The target is a bacterial CheW-like domain-containing protein. Its binding site is made mostly of strands, bordered by loops and a short helical stretch, and it mixes hydrophobic side chains with polar and charged ones.

Target sequence: MSQNENTAEDPMLQWVTYQLEDEFYGINVMQVQEVLRLMEIAPVPGAPSYVLGIINVRGNVVTVIDTRARFGLSTKEPDESSRIVIVEVSGHVIGMLVDSVAEVVYLRQSEIDTAPNISDDSSRFIQGVCNREKYLLILVDVNKLLNDEEISDINEL

The starting design, a 67-residue minibinder with two helices: MTMEEYYQENFDEFIELFEEAWQEYLEENGEELLDDEDEIEMIRIEMQIAMLKEFYEAYLEEEAEQQ

Co-folded model of the target and the binder:
């Protein structure tokens, strides 16, 4: 841990990593409230296509989105590896269904590069990339995952 | 001060507290978890998230007492 010094010029941040298809993504740990094992998601008639439904977390209703669909990826049926990452987006709490959750990694700001080859749909919420020894980590800004209208629509469900 | 600002100013302290708590957890529970690496990682992640929130909440409580 002697190399984990945090500096104002090059801060060290923590990222919860998860997988969609063969790619790894990161969410700033400060935006994650918890990670849940898969549970039954109650569908909501008339909800947008990227909304899987709702779950009950300790008495609170939380909307769960299909993260693959939001990223423009092929959807799949959840399995035992699937997780629901509970995040706060602009003061609102939502669940993100992901293929798996892997670990928490530490990255310095200087280790994060610009992501030049991301499509328009997925590039809106990509804040950078980091080359790890065995894979590319794609860093996501969850505050940009949904626009203000979409957040309002979800909260009316 | 915001949670992110507080965390960045106190990063080394948080990491030291978390790693100590994690080692204590492993010493108390490691035998029951040896067969499930995915469960160990999930518990570590959940502990990290919870302790980060507690770390900031302690700061807010101390600031309120100084008011």
């Amino acid at each position: 841990m002697s190399q984990n010094e945090n500096t104002a010029e090059d801060p060290m941040l923590q990222w919860v990593t998860y997988q969609l298809e063969d790619e790894f993504y990161g969410i700033n740990v400060m935006q994650v409230q918890e990670v849940l094992r898969l549970m039954e998601i109650a569908p909501v008639p008339g909800a947008p296509s990227y909304v899987l439904g709702i779950i009950n977390v300790r008495g609170n209703v939380v909307t769960v989105i299909d993260t693959r669909a939001r990223f423009g990826l092929s959807t799949k049926e959840p399995d035992e590896s699937s997780r629901i990452v509970i995040v706060e987006v602009s003061g609102h709490v939502i669940g993100m269904l992901v293929d798996s959750v892997a670990e928490v990694v530490y990255l310095r700001q200087s280790e994060i590069d610009t992501a030049p080859n991301i499509s328009d749909d997925s590039s809106r919420f990509i804040q950078g990339v980091c080359n790890r020894e065995k894979y590319l980590l794609i860093l996501v800004d969850v505050n940009k995952l949904l626009n203000d209208e979409e957040i309002s629509d979800i909260n009316e469900l | 001060m915001t949670m992110e600002e507080y965390y960045q100013e106190n990063f080394d302290e948080f990491i030291e507290l978390f790693e100590e708590a994690w080692q204590e957890y492993l010493e108390e529970n490691g035998e029951e978890l040896l067969d499930d690496e995915d469960e160990i990682e999930m518990i570590r992640i959940e502990m990290q998230i919870a302790m980060l929130k507690e770390f900031y909440e302690a700061y807010l409580e101390e600031e309120a007492e100084q008011q």

All structures and binding outcomes here come from computation, not experiment.

## Candidate 1: Y7Q/I45M/L52Y

With Y7Q/I45M/L52Y, predicted binding goes down. In the starting binder, Tyr7 hydrogen-bonds to target Gln14 and shares target Met30 with binder Leu52, while binder Ile45 lies against target Glu103 and Val104. The variant cannot be placed reliably, so the loss cannot be traced to any one substitution.

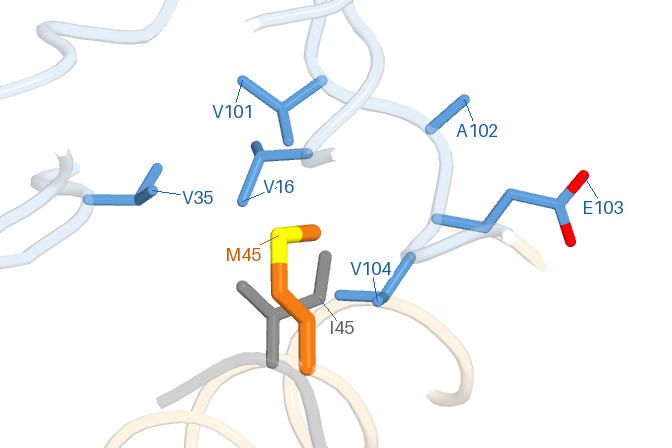
I45M near target Glu103 and Val104, with the old side chain gray, the new one orange and target residues blue. Only one of the repeated predictions is pictured each time, with dashes for its possible hydrogen bonds; the description keeps to bonds found in a majority of the models.

## Candidate 2: I15W/E46V/K53T

Relative to the running best, still the starting design, I15W/E46V/K53T is predicted to be very detrimental. Binder Ile15 rests on target Tyr106, binder Glu46 grazes target Val35, and binder Lys53 hydrogen-bonds to the target's Gln33 backbone. Tryptophan may be too bulky or threonine too short, but there is no dependable pose to check.

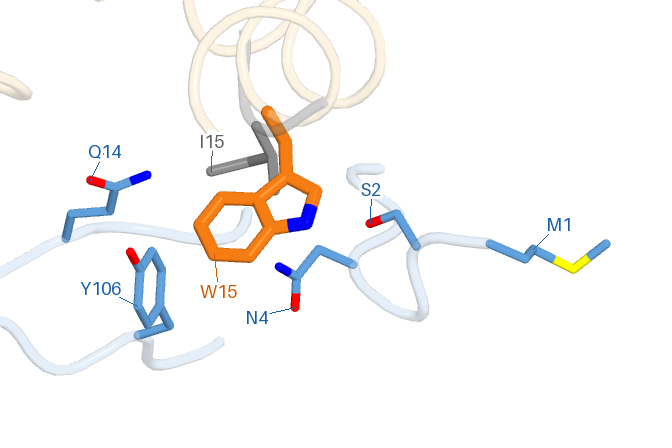
I15W near target Gln14 and Tyr106.

## Candidate 3: E19F/M42Q

In the E19F/M42Q variant, modelled recognition of the target is far poorer. Binder Glu19 only brushes target Tyr106, whereas binder Met42 sits against target Val35 and Arg83. Making that hydrophobic contact polar is a plausible cost, although the new pose is uncertain and the phenylalanine could also be responsible.

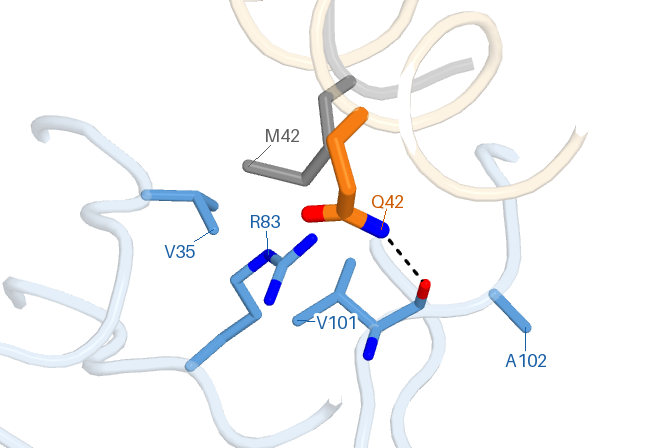
M42Q near target Val35 and Arg83.

## Candidate 4: Y7M

Predicted binding goes up with Y7M, which becomes the running best. Binder Met7 gives up the tyrosine's hydrogen bond to target Gln14 but stays on target Met30, and binder Phe11 now meets that glutamine. The bond is evidently dispensable, and a flexible, nonpolar side chain may let the helix settle more comfortably.

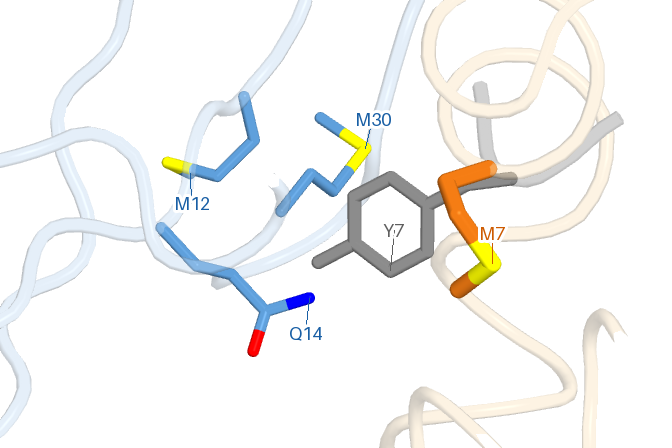
Y7M with target Met12, Gln14 and Met30.

## Candidate 5: M3R/I49L

M3R/I49L is expected to benefit binding, and both substitutions are carried forward. Binder Arg3 keeps the contact with target Met30 and adds a hydrogen bond to its backbone. Binder Leu49 touches target Val29, Val32 and Glu34, where isoleucine touched Val32 and Gln33. Either the new donor or leucine's more distant branch point could account for the gain.

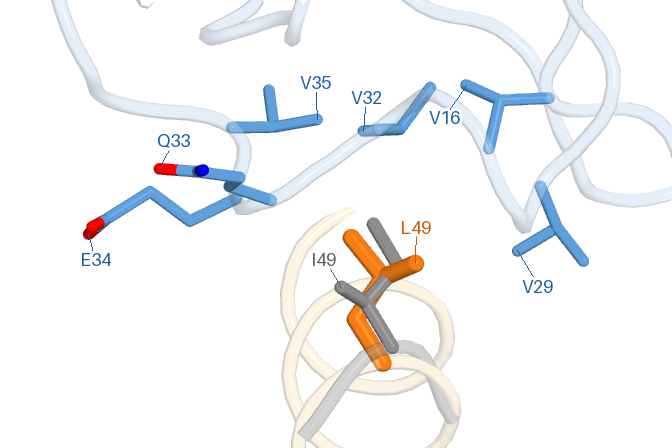
I49L among target Val29, Val32, Gln33 and Glu34.

## Candidate 6: M7V/R44M

In the M7V/R44M variant, computed recognition is much poorer, and no trustworthy pose emerges. Binder Arg44 has only marginal contact with target Tyr106, so suspicion falls on binder position 7. Valine is less comfortable in a helix and may not reach target Met30, though its effect is not isolated.

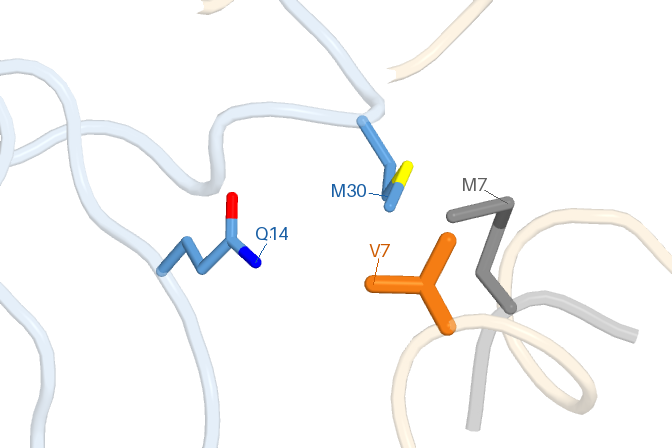
M7V near target Gln14 and Met30.

## Candidate 7: Q8S/F11M

With Q8S/F11M, predicted binding falls. Binder Ser8 loses a backbone hydrogen bond to target Asn6 and most of the contact with target Pro11. Binder Met11 retains target Met12 and Gln14 but, unlike phenylalanine, misses Asn6 and Tyr106, suggesting that a ring spans this surface better. Contacts on the binder's second helix also thin out.

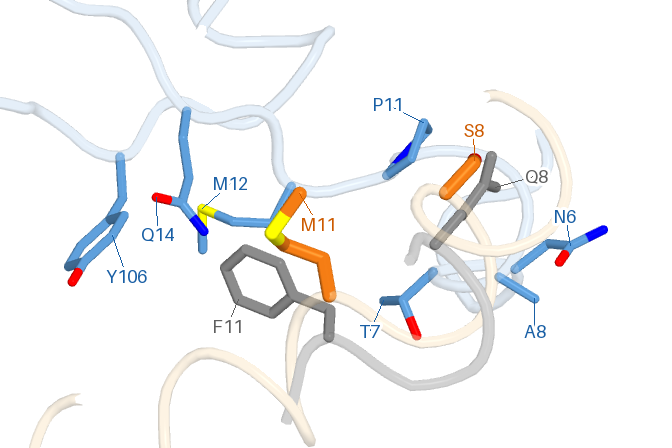
F11M and Q8S with target Pro11, Met12, Gln14 and Tyr106.

## Candidate 8: R3E/E39Q

R3E/E39Q is predicted to harm binding relative to the running best. Binder Glu3 still leans on target Met30, but its side chain cannot donate arginine's hydrogen bond to the backbone. Neutral Gln39 in the binder forfeits the salt bridge to target Arg37. Both losses may contribute.

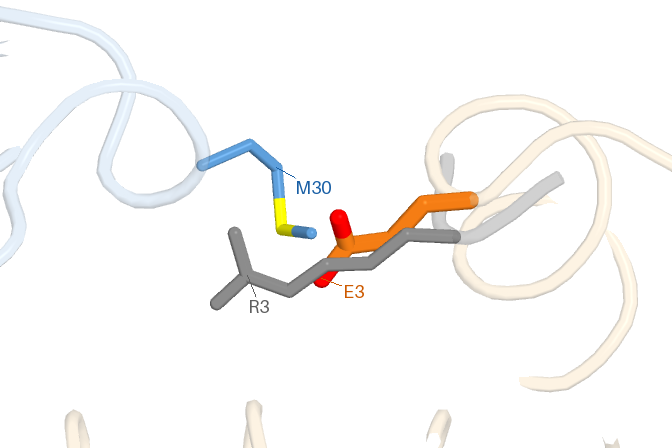
R3E beside target Met30.

## Candidate 9: L49Y/L52I

In the L49Y/L52I variant, modelled recognition is poorer. Both binder leucines contact target Val29, and neither replacement does. The pose shifts, with binder Tyr49 hydrogen-bonding to target Gln33 and Glu88 and binder Ile52 moving onto target Met30. New salt bridges appear elsewhere, but apparently do not make up for the disturbed packing.

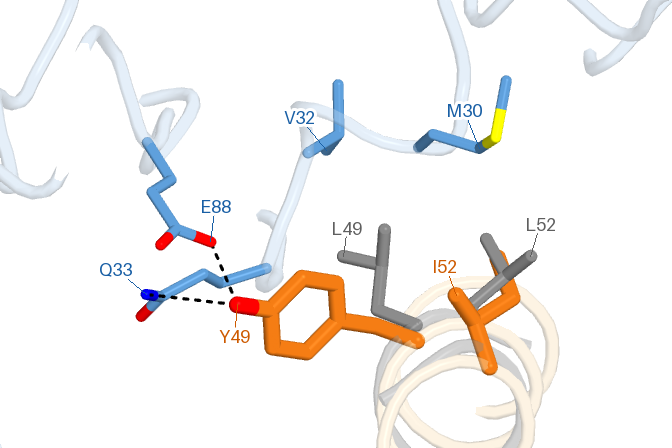
L49Y and L52I near target Met30, Val32, Gln33 and Glu88, with the old binder laid onto the new pose.

## Candidate 10: E39Q/I45V/E46V

Predicted binding drops sharply with E39Q/I45V/E46V. In the running best, binder Glu39 and Glu46 both form salt bridges with target Arg37. This candidate removes both charges and trims binder Ile45, which sits against target Glu103 and Val104. Those changes may explain why it finds no convincing placement.

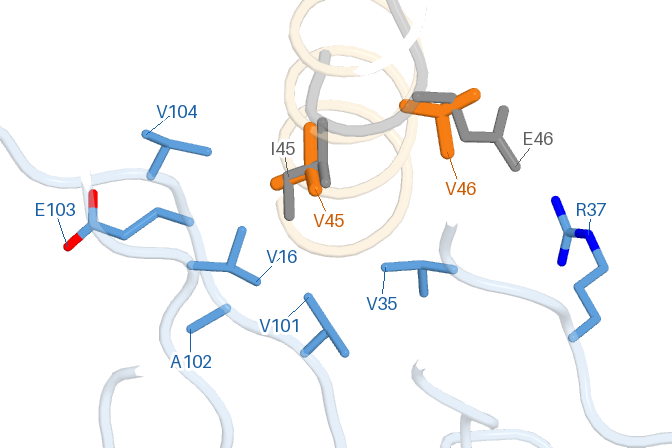
I45V and E46V near target Val35, Arg37, Glu103 and Val104.

## Candidate 11: Q8M/E19I/E41M

Q8M/E19I/E41M is expected to be strongly detrimental. Binder Gln8 engages target Asn6 and Pro11, but binder Glu19 hardly reaches target Tyr106, and binder Glu41 lies near the like charge of target Glu103. Removing that repulsion might have helped; with the new pose unresolved, the contacts do not explain so large a loss.

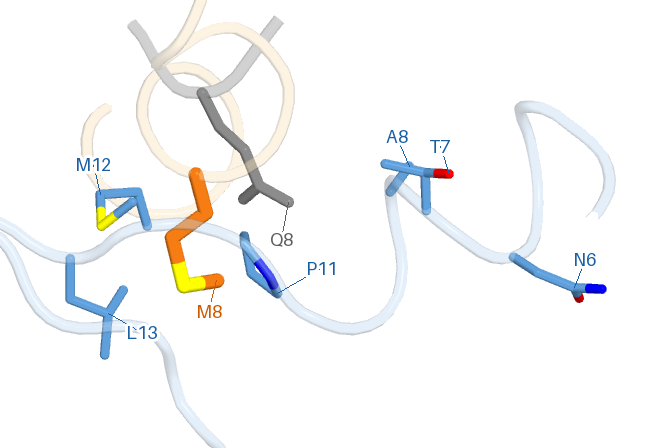
Q8M near target Asn6, Pro11 and Met12.

## Candidate 12: K53R

In the K53R variant, predicted recognition is essentially intact, and the running best keeps its lysine. Binder Lys53 by now has no persistent partner, whereas arginine hydrogen-bonds to the target's Gln33 backbone. Binder Gln8 and Phe11 meanwhile lose target Asn6, perhaps cancelling the gain.

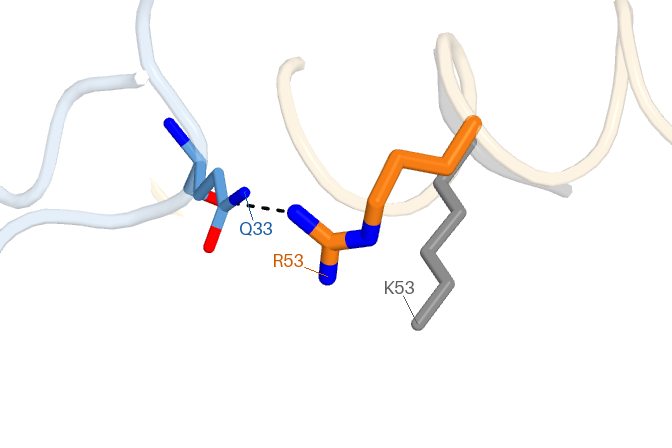
K53R beside target Gln33.

## Candidate 13: Q48H

With Q48H, computed binding goes up, giving a new running best. Binder His48 preserves the hydrogen bond to target Gln14 and the contact with target Val104, and it lies against target Tyr106 where glutamine made a hydrogen bond. Binder Ile45 also gains target Val101. The imidazole probably suits this spot by combining polar atoms with a flat packing face.

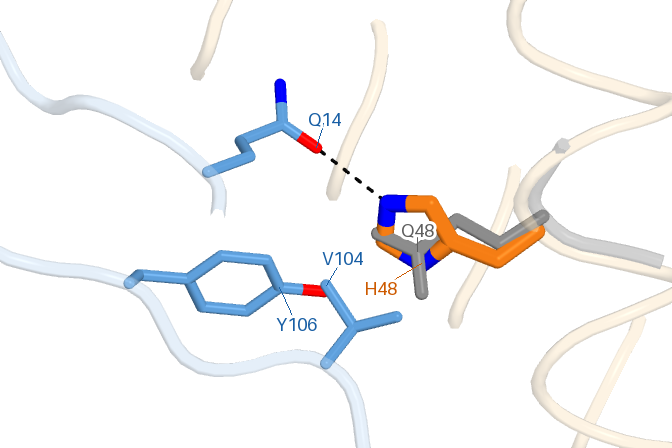
Q48H with target Gln14, Val104 and Tyr106.

## Candidate 14: F11H/D12E

Relative to the running best, F11H/D12E is predicted to be highly detrimental. Binder Phe11 covers target Met12, Gln14 and Tyr106, while histidine here holds only Met12. Binder Glu12 merely skims target Arg108, where aspartate had no lasting contact. The reduced coverage may matter, but the two substitutions cannot be separated.

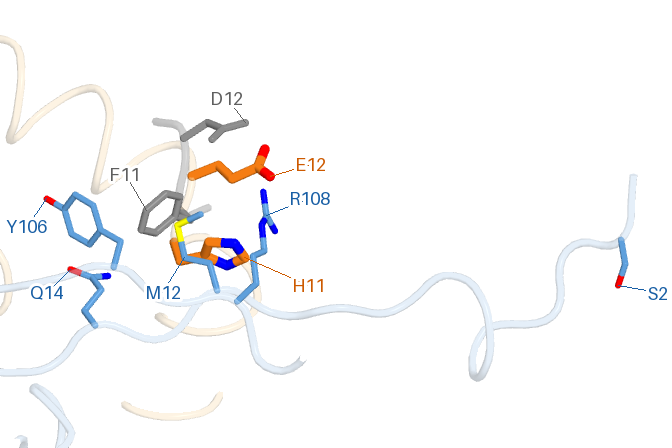
F11H and D12E with target Met12, Gln14, Tyr106 and Arg108.

## Candidate 15: Q8S/E41A/L52N

In the Q8S/E41A/L52N variant, modelled recognition is far better, and all three substitutions are kept. Binder Ser8 retains target Pro11 and adds target Met12, hydrogen-bonding to its backbone. Binder Ala41 nestles against target Val101 and Ala102, removing an acid from beside target Glu103. Binder Asn52 trades leucine's contact with target Val29 for a hydrogen bond to target Gln14.

Binder Glu4 and Asp38 also pick up target Leu13 and Ser81, respectively, as though smaller side chains allow a closer approach. No substitution can take sole credit, and Q8S was also part of the unfavorable candidate 7.

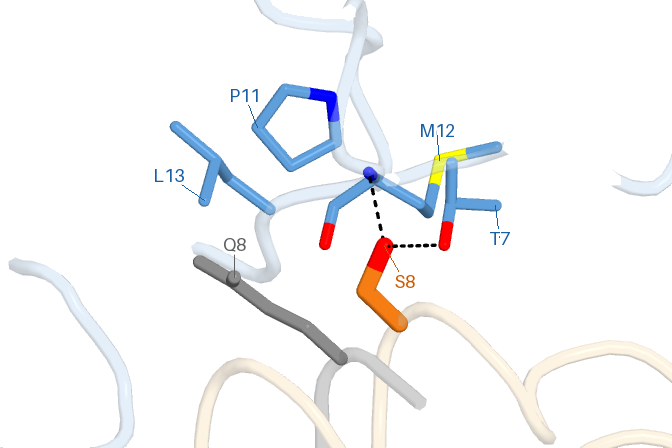
Q8S with target Pro11, Met12 and Leu13.

## Candidate 16: F11H/D38G/E65A

With F11H/D38G/E65A, predicted binding stays about level, and the running best stands. Binder His11 loses target Gln14 but keeps Met12 and, this time, Tyr106, which may explain the contrast with candidate 14. Binder Gly38 gives up target Ser81, while binder Glu4 gains target Met30. Binder position 65 has no stable contact either way.

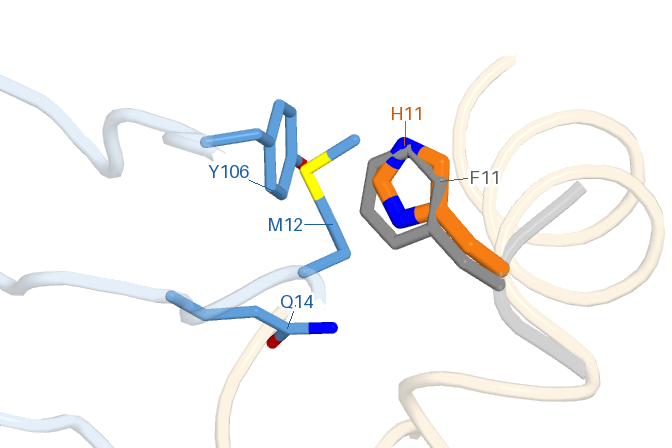
F11H with target Met12, Gln14 and Tyr106.

## The final design

The overall best is candidate 15, which carries M3R/Y7M/Q8S/E41A/Q48H/I49L/L52N and is predicted to bind far better than the start, with a confidently modelled interface.

Final sequence: MTREEYMSENFDEFIELFEEAWQEYLEENGEELLDDEDEIAMIRIEMHLAMNKEFYEAYLEEEAEQQ

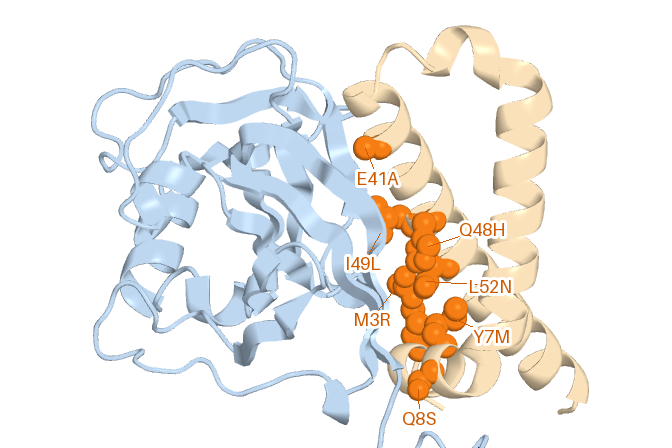
The final complex, with the target pale blue, the binder pale orange and side chains that differ from the start as orange spheres.

## What this target wants

On the binder's first helix, the predictions favor methionine at 7 against target Met30 and a ring at 11 spanning target Met12 and Tyr106. On the second, they favor hydrophobic Met42, Ile45 and Leu49 over the target's valine-rich surface, with binder His48 meeting target Gln14, Val104 and Tyr106. Arginine at binder position 3, small residues at 8 and 41, asparagine at 52 and an acid at 39 facing target Arg37 complete the picture. Only the gains at 7 and 48 rest on single substitutions.

The predictions disfavor combinations that strip the acids near target Arg37, make binder position 42 polar, shorten 7 to valine or put bulky aromatics at 15 or 49. Extra hydrogen bonds alone are no assurance of better predicted binding, particularly when existing packing is lost.